# Shaping a minibinder against a bacterial transcriptional regulator

The target is a transcriptional regulator from bacteria, or possibly one domain of it.

Target sequence: MSEKPIPKPTDSELEILQVLWQHGPSTVRFVNDQLSQKREVGYTTTLKILQLMLDKVLVLREDDSKTHVYRAAVREEETQGLLLDRFVDAAFGGSAMKLVMQALGTRSTSSDELAQIRGLLNEIEQQRRSTSNDSSDEPA

Starting binder sequence: NDDDDDDLDANGRLIARTIWNYFKFFADYAMRKARRIKKINPSRGALLISLLRKLYSAAYREVFQ

Modelled complex:
């Protein structure tokens, strides 16, 4: 009865979400055709995964036609952010700072590159203050 | 078809492949965005791609050491 936050997608569910994020609402045949470009997967398997995703509310189905069209029910940016958070939790004990320090602490990161990174961070911080509550149509 | 139980070892901890896949899906997404930015702002895009490569190496080393 209670709705939980976004459930954790499996690898197969993420592949399907990527198709739906990139191509928009799609039929089972279209999704299966896209997945089949990368690996061998049957139509029936794709249908089963989509039905499980419908139960998990990872997708929604349009029920106004004979041909069911599925669309992602979760936003790409939010889902990818959750995956990164889970990675940082599992691999770096929840410390994004450790990840950043390992990535930038090599001798291959020049002083000029560090200055560019500092500039980028300042720019992002300013943009967040300007747009965090202003997704143009979202005063709240 | 898959669910959470394939992601865990006998002690309920995430296995390395699952941890890596969380990062890999994010990194592929971030790289696509960085390449689009490079078309508009080549120096900014190049910086982002370089950072993602460094993050990729750090993440791979931490997971697989």
């Amino acid at each position: 009865m209670s709705e939980k936050p976004i459930p954790k997608p499996t690898d197969s569910e993420l592949e399907i979400l990527q198709v739906l994020w990139q191509h928009g609402p799609s039929t089972v045949r279209f999704v299966n055709d896209q997945l089949s470009q990368k690996r061998e997967v049957g139509y029936t398997t794709t249908l089963k995964i989509l039905q499980l995703m419908l139960d998990k509310v990872l997708v929604l189905r349009e029920d106004d036609s004979k041909t069911h069209v599925y669309r992602a029910a979760v936003r790409e940016e939010e889902t990818q952010g959750l995956l990164l958070d889970r990675f940082v939790d599992a691999a770096f004990g929840g410390s994004a700072m450790k990840l950043v320090m390992q990535a930038l602490g090599t001798r291959s990161t020049s002083s000029d590159e560090l200055a560019q990174i500092r500039g980028l961070l300042n720019e992002i911080e300013q943009q967040r203050r300007s747009t965090s509550n202003d997704s143009s149509d979202e005063p709240a | 078809n898959d669910d959470d139980d394939d992601d865990l070892d006998a002690n309920g901890r995430l296995i390395a492949r699952t941890i890596w896949n969380y990062f890999k899906f994010f990194a592929d997404y971030a790289m696509r965005k960085a390449r689009r930015i490079k078309k508009i702002n080549p120096s900014r895009g190049a910086l982002l791609i370089s950072l993602l490569r460094k993050l990729y190496s750090a993440a791979y080393r931490e997971v697989f050491q």

All structures here are computer models, and their effects on binding are predicted rather than measured.

## Design 1: E62L

Would you expect E62L, in the binder's second helix, to be a gain or a loss for binding?

Result: A predicted loss. The binder's Glu62 lies against the target's Ala91 and Phe92 and hydrogen-bonds to Gln102. Leucine still touches Phe92 and Gln102, but it loses Ala91 and has no polar tip for hydrogen bonding. This spot seems to want more than a hydrophobic surface. The starting design remains the baseline, the best so far.

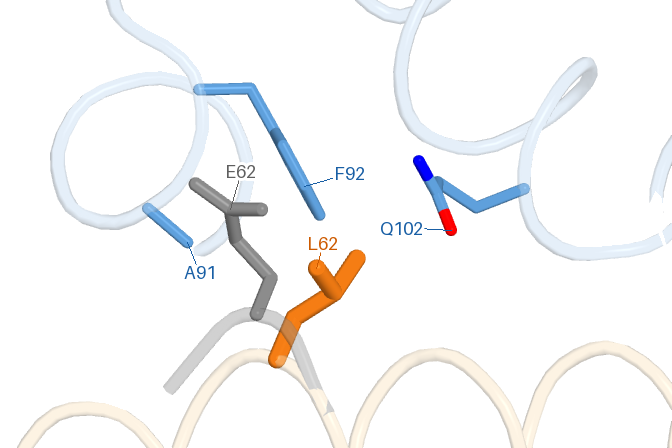
E62L is shown with the old side chain in gray, the new one in orange, and the target's Ala91, Phe92 and Gln102 in blue. Each close-up shows one of several predicted models, with close polar atoms joined by dashes; the text goes by what most predictions agree on, which may be fewer bonds.

## Design 2: D7I, F23Y and E62V

Is this combination predicted to strengthen or weaken binding?

Result: Predicted to weaken it. In the binder's opening loop, Ile7 gives up aspartate's salt bridge to the target's Lys8. In the first helix, Tyr23 meets the target's Phe87 as phenylalanine does. The short Val62 retains only Phe92, although the binder's Arg61 gains a hydrogen bond to the Gln102 backbone. The lost polar contacts may explain the drop, but no single change can be blamed.

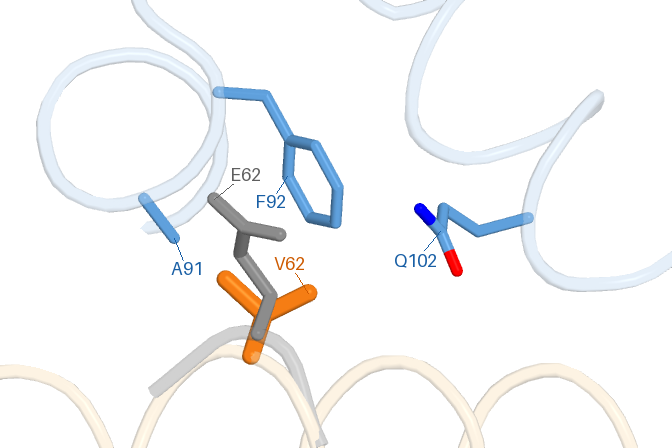
E62V is shown with the target's Ala91, Phe92 and Gln102.

## Design 3: I19A, L51I and K54I

Can this design out-bind the baseline in the model?

Result: No, it falls short. In the first helix, the smaller Ala19 keeps the target's Phe87 but loses Ala90. In the second, Ile51 only grazes the target's Ile117, which leucine rests against. Ile54 keeps Ala103 and meets Arg107, but cannot form lysine's salt bridge to Glu113. The binder's Arg44, Ser50 and Leu55 also shed contacts, suggesting a looser fit along that helix.

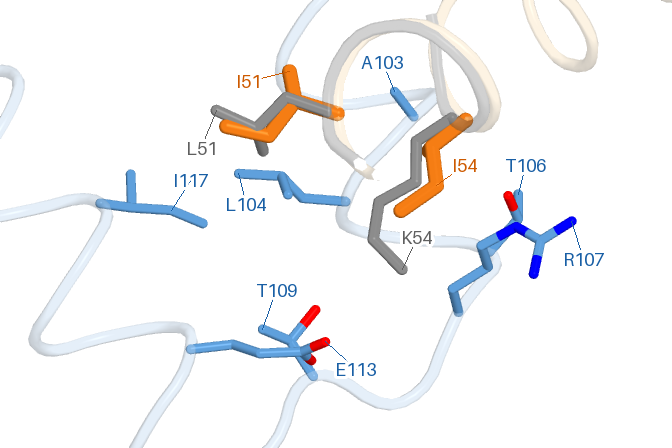
K54I and L51I are shown with target residues including Ala103, Arg107, Glu113 and Ile117.

## Design 4: F23Y, Y29H and K54W

Do you think these changes add up to a gain or a loss?

Result: A large predicted loss. The model cannot place this binder reliably, so its new contacts are unknown. In the baseline, Phe23 meets the target's Phe87, Tyr29 lies along Glu76 and Gln80, and Lys54 touches Ala103 and pairs with Glu113. Altering such separate patches together may be more than the interface can absorb.

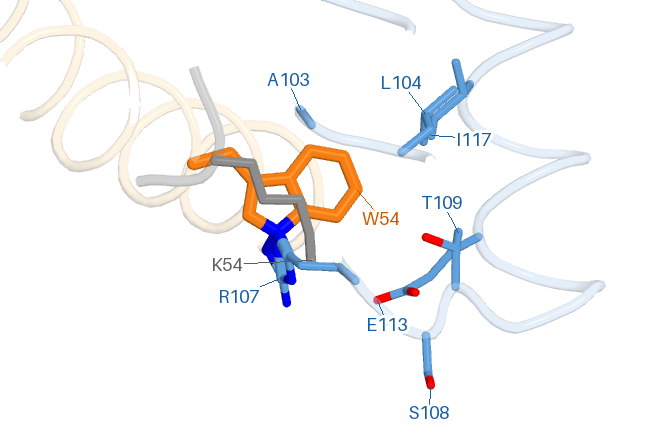
K54W is shown with target residues including Ala103, Arg107 and Glu113.

## Design 5: L47F

Is L47F, in the second helix, predicted to strengthen or weaken binding?

Result: Neither; predicted binding stays about the same. Leu47 touches the target's Gln116, and the larger phenylalanine extends to Ile117 and Leu120 as well. However, the binder's Leu51 loses Ile117 and its Arg44 loses Leu120. The ring appears to take over its neighbors' work without adding to it, and the change is not kept.

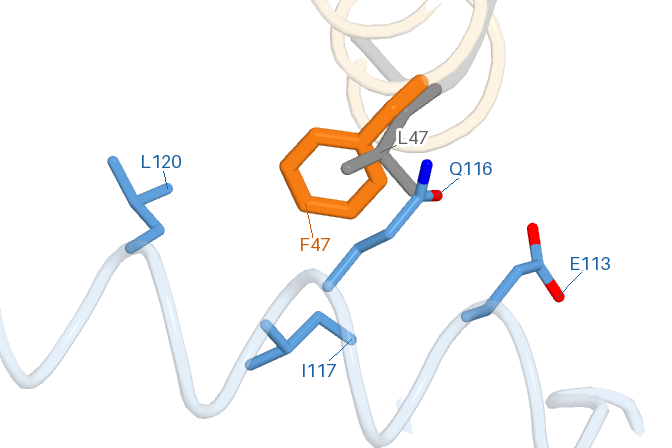
L47F is shown with the target's Glu113, Gln116, Ile117 and Leu120.

## Design 6: A58G

Can A58G beat the baseline's predicted binding?

Result: No, it falls short. The methyl group of Ala58, in the second helix, nestles against the target's Gln102 and Ala103. Glycine only brushes Gln102, and the binder's Glu62 loses its hydrogen bond to that residue. Even a tiny side chain seems to fill useful space here, and glycine also tends to destabilize helices.

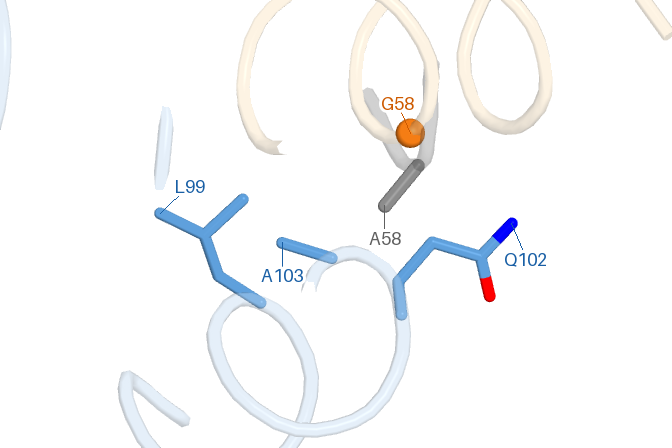
A58G is shown with the target's Leu99, Gln102 and Ala103.

## Design 7: I19L, R44L and A46L

In your view, is this design a gain or a loss for binding?

Result: A large predicted loss. Leu19 keeps isoleucine's contacts with the target's Phe87 and Ala90. In the second helix, Leu44 forfeits arginine's salt bridge to Glu123 and hardly reaches Leu120, while position 46 makes no lasting target contact before or after. The binder's Phe25 picks up Leu83, but its Glu62 loses the hydrogen bond to Gln102. These contacts do not clearly explain so large a drop.

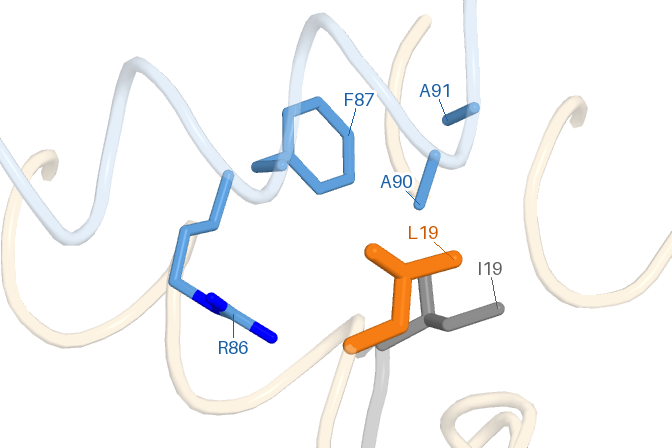
I19L is shown with the target's Arg86, Phe87, Ala90 and Ala91.

## Design 8: L55W

Is L55W predicted to strengthen or weaken binding?

Result: Predicted to weaken it greatly, with no dependable placement on the target. Leu55, in the second helix, fits against the target's Leu99 and Ala103. Tryptophan is also largely hydrophobic, but its rigid double ring is probably too bulky for that space.

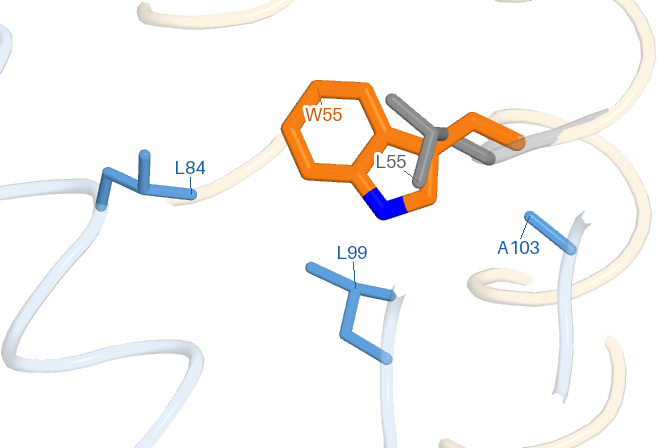
L55W is shown with the target's Leu84, Leu99 and Ala103.

## Design 9: D4A, F23M and L47F

Can these changes lift predicted binding above the baseline?

Result: No, the design falls far short, and its position on the target is uncertain. Ala4 removes the loop aspartate that pairs with the target's Lys8, and Met23 removes the aromatic ring beside Phe87. Since L47F alone is about neutral, suspicion falls on the other changes or on the combination.

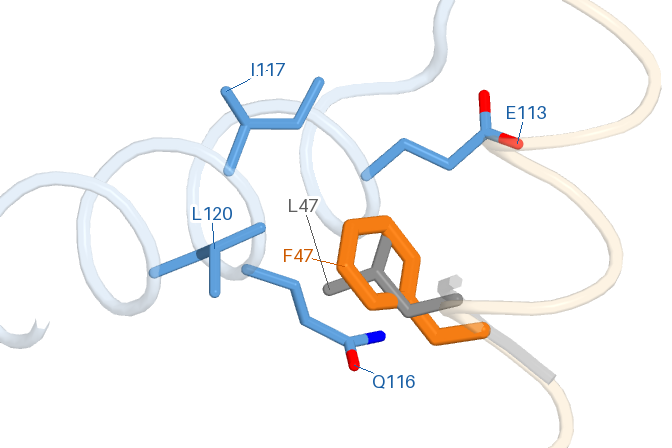
L47F is shown with the target's Glu113, Gln116, Ile117 and Leu120.

## Design 10: F25L

Would you call F25L, in the first helix, a gain or a loss?

Result: A predicted loss. Phe25 spreads across the target's Leu14, Glu15 and Gln18, whereas leucine touches only Leu14. It appears to surrender the ring's reach while offering those polar neighbors nothing in return.

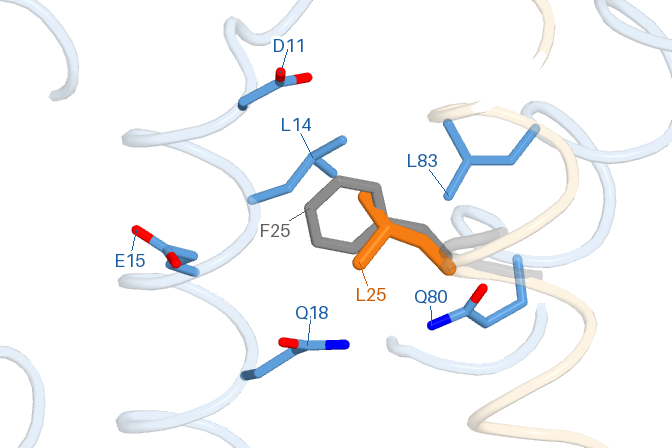
F25L is shown with target residues including Leu14, Glu15, Gln18 and Gln80.

## Design 11: L55M

Is L55M predicted to strengthen or weaken binding?

Result: Neither; predicted binding is about level. Methionine makes only light contact with the target's Leu99 and Ala103, while the binder's Phe25 gains Leu83. A flexible side chain near leucine's size seems to be accommodated where tryptophan is not. The baseline keeps Leu55.

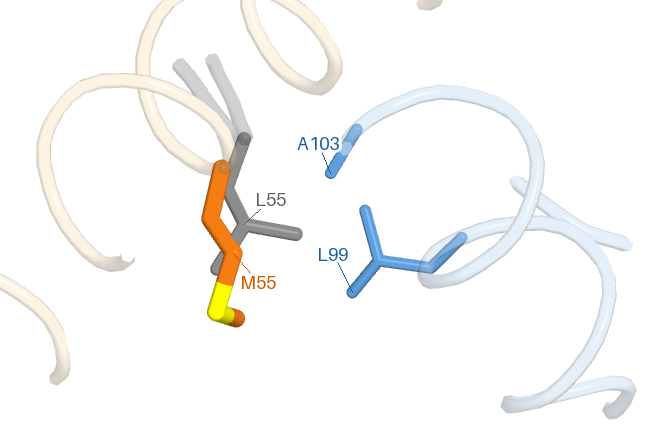
L55M is shown with the target's Leu99 and Ala103.

## Design 12: F23N, L47E and L55M

Can this design out-bind the baseline in the model?

Result: No, it falls far short, and no trustworthy complex emerges. Asn23 replaces the ring beside the target's Phe87 with a small polar group, and Glu47 puts a charge where leucine meets Gln116. L55M alone is tolerated, so the loss of hydrophobic side chains at 23, 47 or both is the likelier cause.

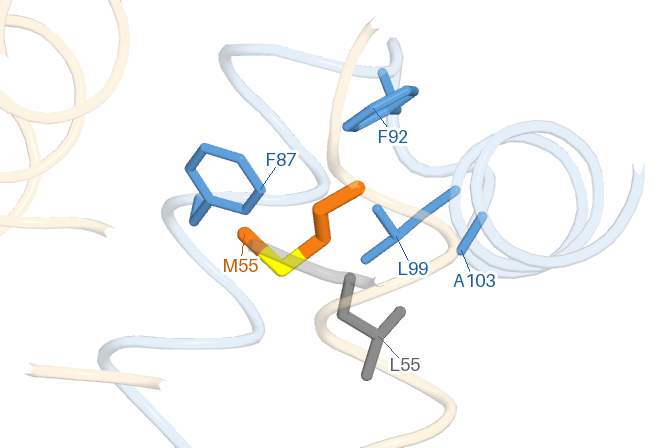
L55M is shown near the target's Phe87, Phe92, Leu99 and Ala103, with the variant laid onto the baseline's pose.

## Design 13: E62Q

Do you expect a gain or a loss from E62Q?

Result: A predicted gain. Glutamine keeps glutamate's length and its contacts with the target's Ala91 and Phe92. Its amide can also donate a hydrogen bond, and it forms one to the Ala91 backbone. That bond plausibly explains the improvement, even though the bond to Gln102 is not seen in this model and the binder's Arg44 slips off Leu120. This design becomes the baseline.

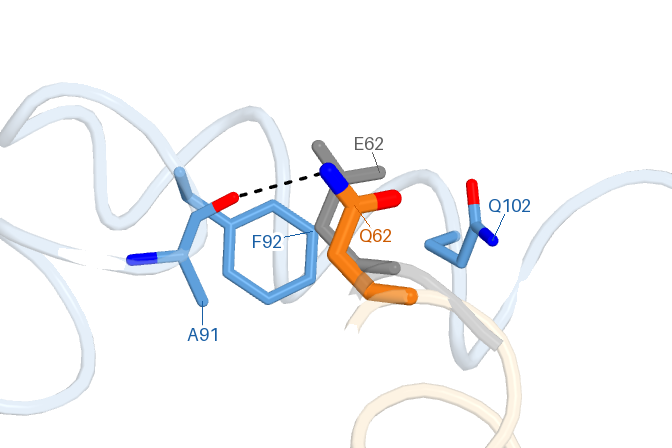
E62Q is shown with the target's Ala91, Phe92 and Gln102.

## Design 14: I19M, F25S and R44K

Is this combination predicted to strengthen or weaken binding?

Result: Predicted to strengthen it. The longer Met19 keeps the target's Phe87 and Ala90 and adds Arg86. Ser25 gives up Glu15 but still touches Leu14, and its hydroxyl hydrogen-bonds to Gln18 and Gln80, which leucine could not do. Lys44 loses arginine's salt bridge and only skims Leu120 and Glu123.

The gains in the first helix may outweigh that loss, though the credit cannot be divided. All three changes join E62Q in the new baseline.

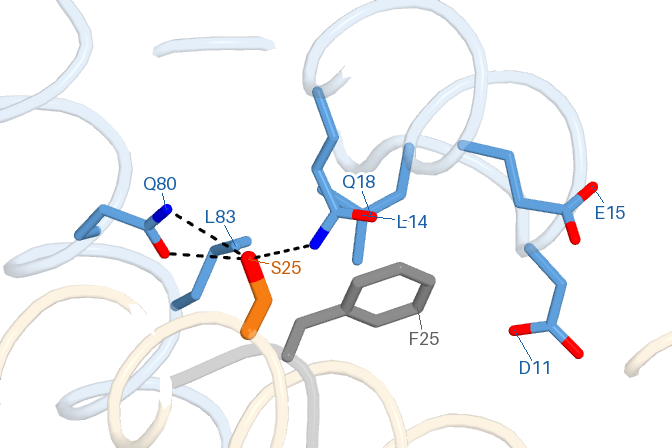
F25S is shown with target residues including Leu14, Glu15, Gln18 and Gln80.

## Design 15: D6N, F23A and Y29H

Can this design surpass the baseline's predicted binding?

Result: No, it falls far short, with no convincing bound arrangement. Asp6, in the binder's loop, has no consistent target contact to lose. Phe23, however, now rests on the target's Leu84 and Phe87, and Tyr29 covers Glu76, Glu77 and Gln80. Shrinking both of these side chains probably removes important support from the first helix.

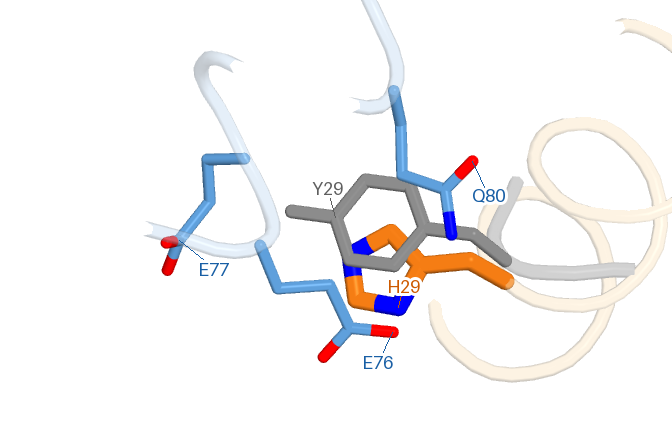
Y29H is shown near the target's Glu76, Glu77 and Gln80, with the variant laid onto the baseline's pose.

## Design 16: T18Y

What would you say to T18Y, in the first helix: gain or loss?

Result: Seemingly neither; the prediction is a wash. Thr18 grazes the target's Asp11, and tyrosine grazes Lys8 instead, so the position appears peripheral. The binder's Ala16 gains contact with Ala91 and its Trp20 with Phe87, without a clear predicted benefit. Thr18 stays.

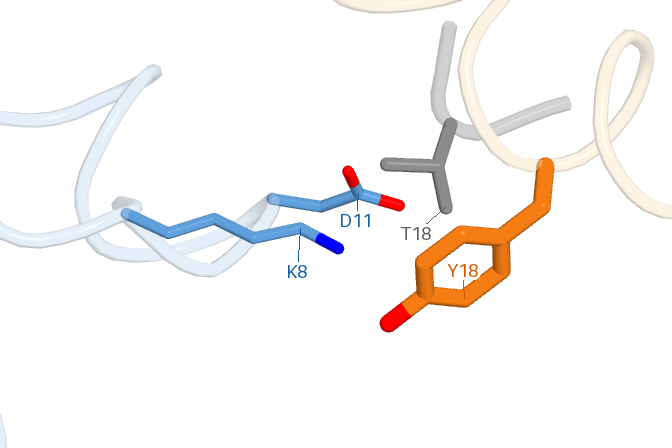
T18Y is shown with the target's Lys8 and Asp11.

## Design 17: K54F

Is K54F predicted to strengthen or weaken binding?

Result: Neither; predicted binding hardly moves. Lys54 touches the target's Ala103, hydrogen-bonds to the Ser108 backbone and pairs with Glu113. Phenylalanine gives up those polar links, and the binder's Ser50 loses its own to Glu113. The ring instead lies across Ala103, Arg107 and Glu113, which may compensate. The baseline keeps lysine.

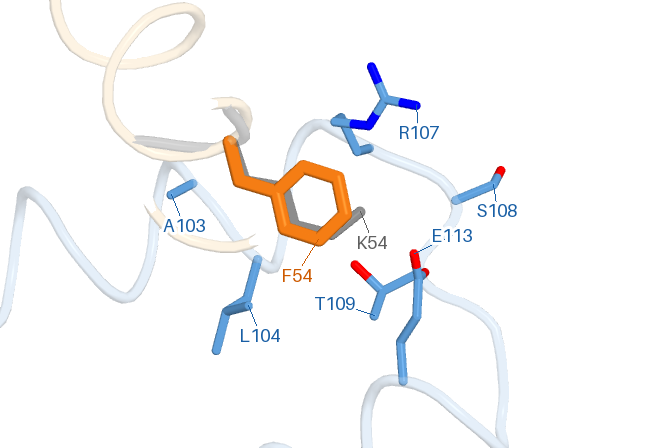
K54F is shown with target residues including Ala103, Arg107, Ser108 and Glu113.

## Design 18: S25T, K54S and Q62L

Can this design out-bind the baseline in the model?

Result: No, it falls far short. Thr25 touches the target's Leu14, Gln18 and Leu83 but loses serine's hydrogen bonds, despite having a hydroxyl. Ser54 trades lysine's contacts for a hydrogen bond to Arg107. Leu62 touches Phe92 and Gln102 but loses the hydrogen bonds that glutamine makes in this baseline, to the Ala91 backbone and Gln102.

The binder's Ser50 also bonds to Arg107, while its Tyr29 loses Glu77. Leucine at 62 is unfavorable alone in design 1, so it probably contributes here.

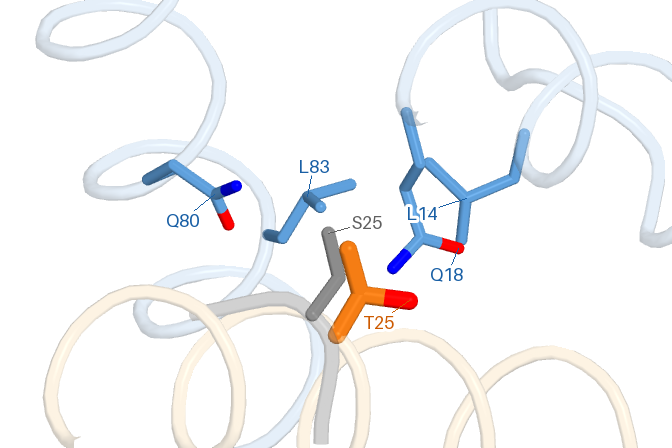
S25T is shown with the target's Leu14, Gln18, Gln80 and Leu83.

## The best design overall

Design 14 is the best, carrying I19M, F25S, R44K and E62Q. It is predicted to bind far better than the starting design, and its interface is modelled with confidence.

Final binder sequence: NDDDDDDLDANGRLIARTMWNYFKSFADYAMRKARRIKKINPSKGALLISLLRKLYSAAYRQVFQ

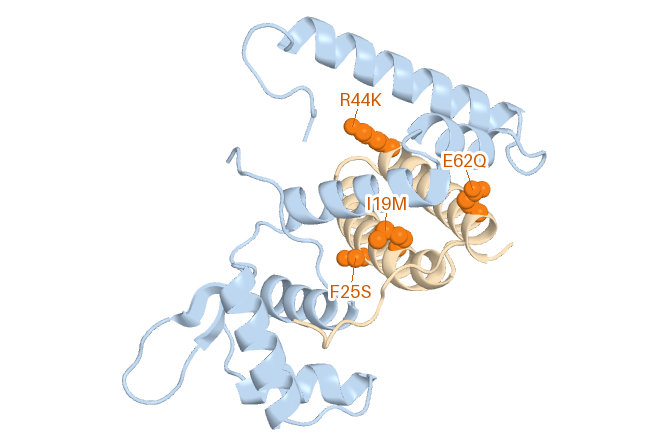
The final complex shows the target in pale blue and the binder in pale orange, with side chains that differ from the start as orange spheres.

## What this target wants from a binder

The predictions favor a hydrophobic center. The binder's Met19, Phe23, Ala59 and Val63 gather around the target's Phe87, with Tyr22 and Phe26 on neighboring Leu83 and Leu84. Every design that replaces Phe23 fares worse, although it is never replaced alone.

Along the second helix, they favor well-matched sizes: leucine or phenylalanine at 47 near Gln116 and Ile117, leucine at 51 against Ile117, leucine or methionine at 55 near Leu99, and alanine at 58 against Gln102 and Ala103. Tryptophan at 55 and glycine at 58 are each predicted to weaken binding.

Around this center, the predictions favor well-placed polar groups. The clearest is glutamine at 62, bonding to the Ala91 backbone; leucine there is best avoided. Serine at 25 bonds to Gln18 and Gln80 as part of a favorable combination, whereas leucine there is a predicted loss. In the final model, the binder's Asn21 also bonds to Asp11, Tyr29 covers Glu76, Glu77 and Gln80, and Arg32 pairs with Glu76. Ser50 and Lys54 engage Glu113, though phenylalanine serves about equally well at 54.

Extra bulk at 18 or 47 brings no clear predicted gain. The models favor side chains that fit the available space and give nearby polar groups a partner.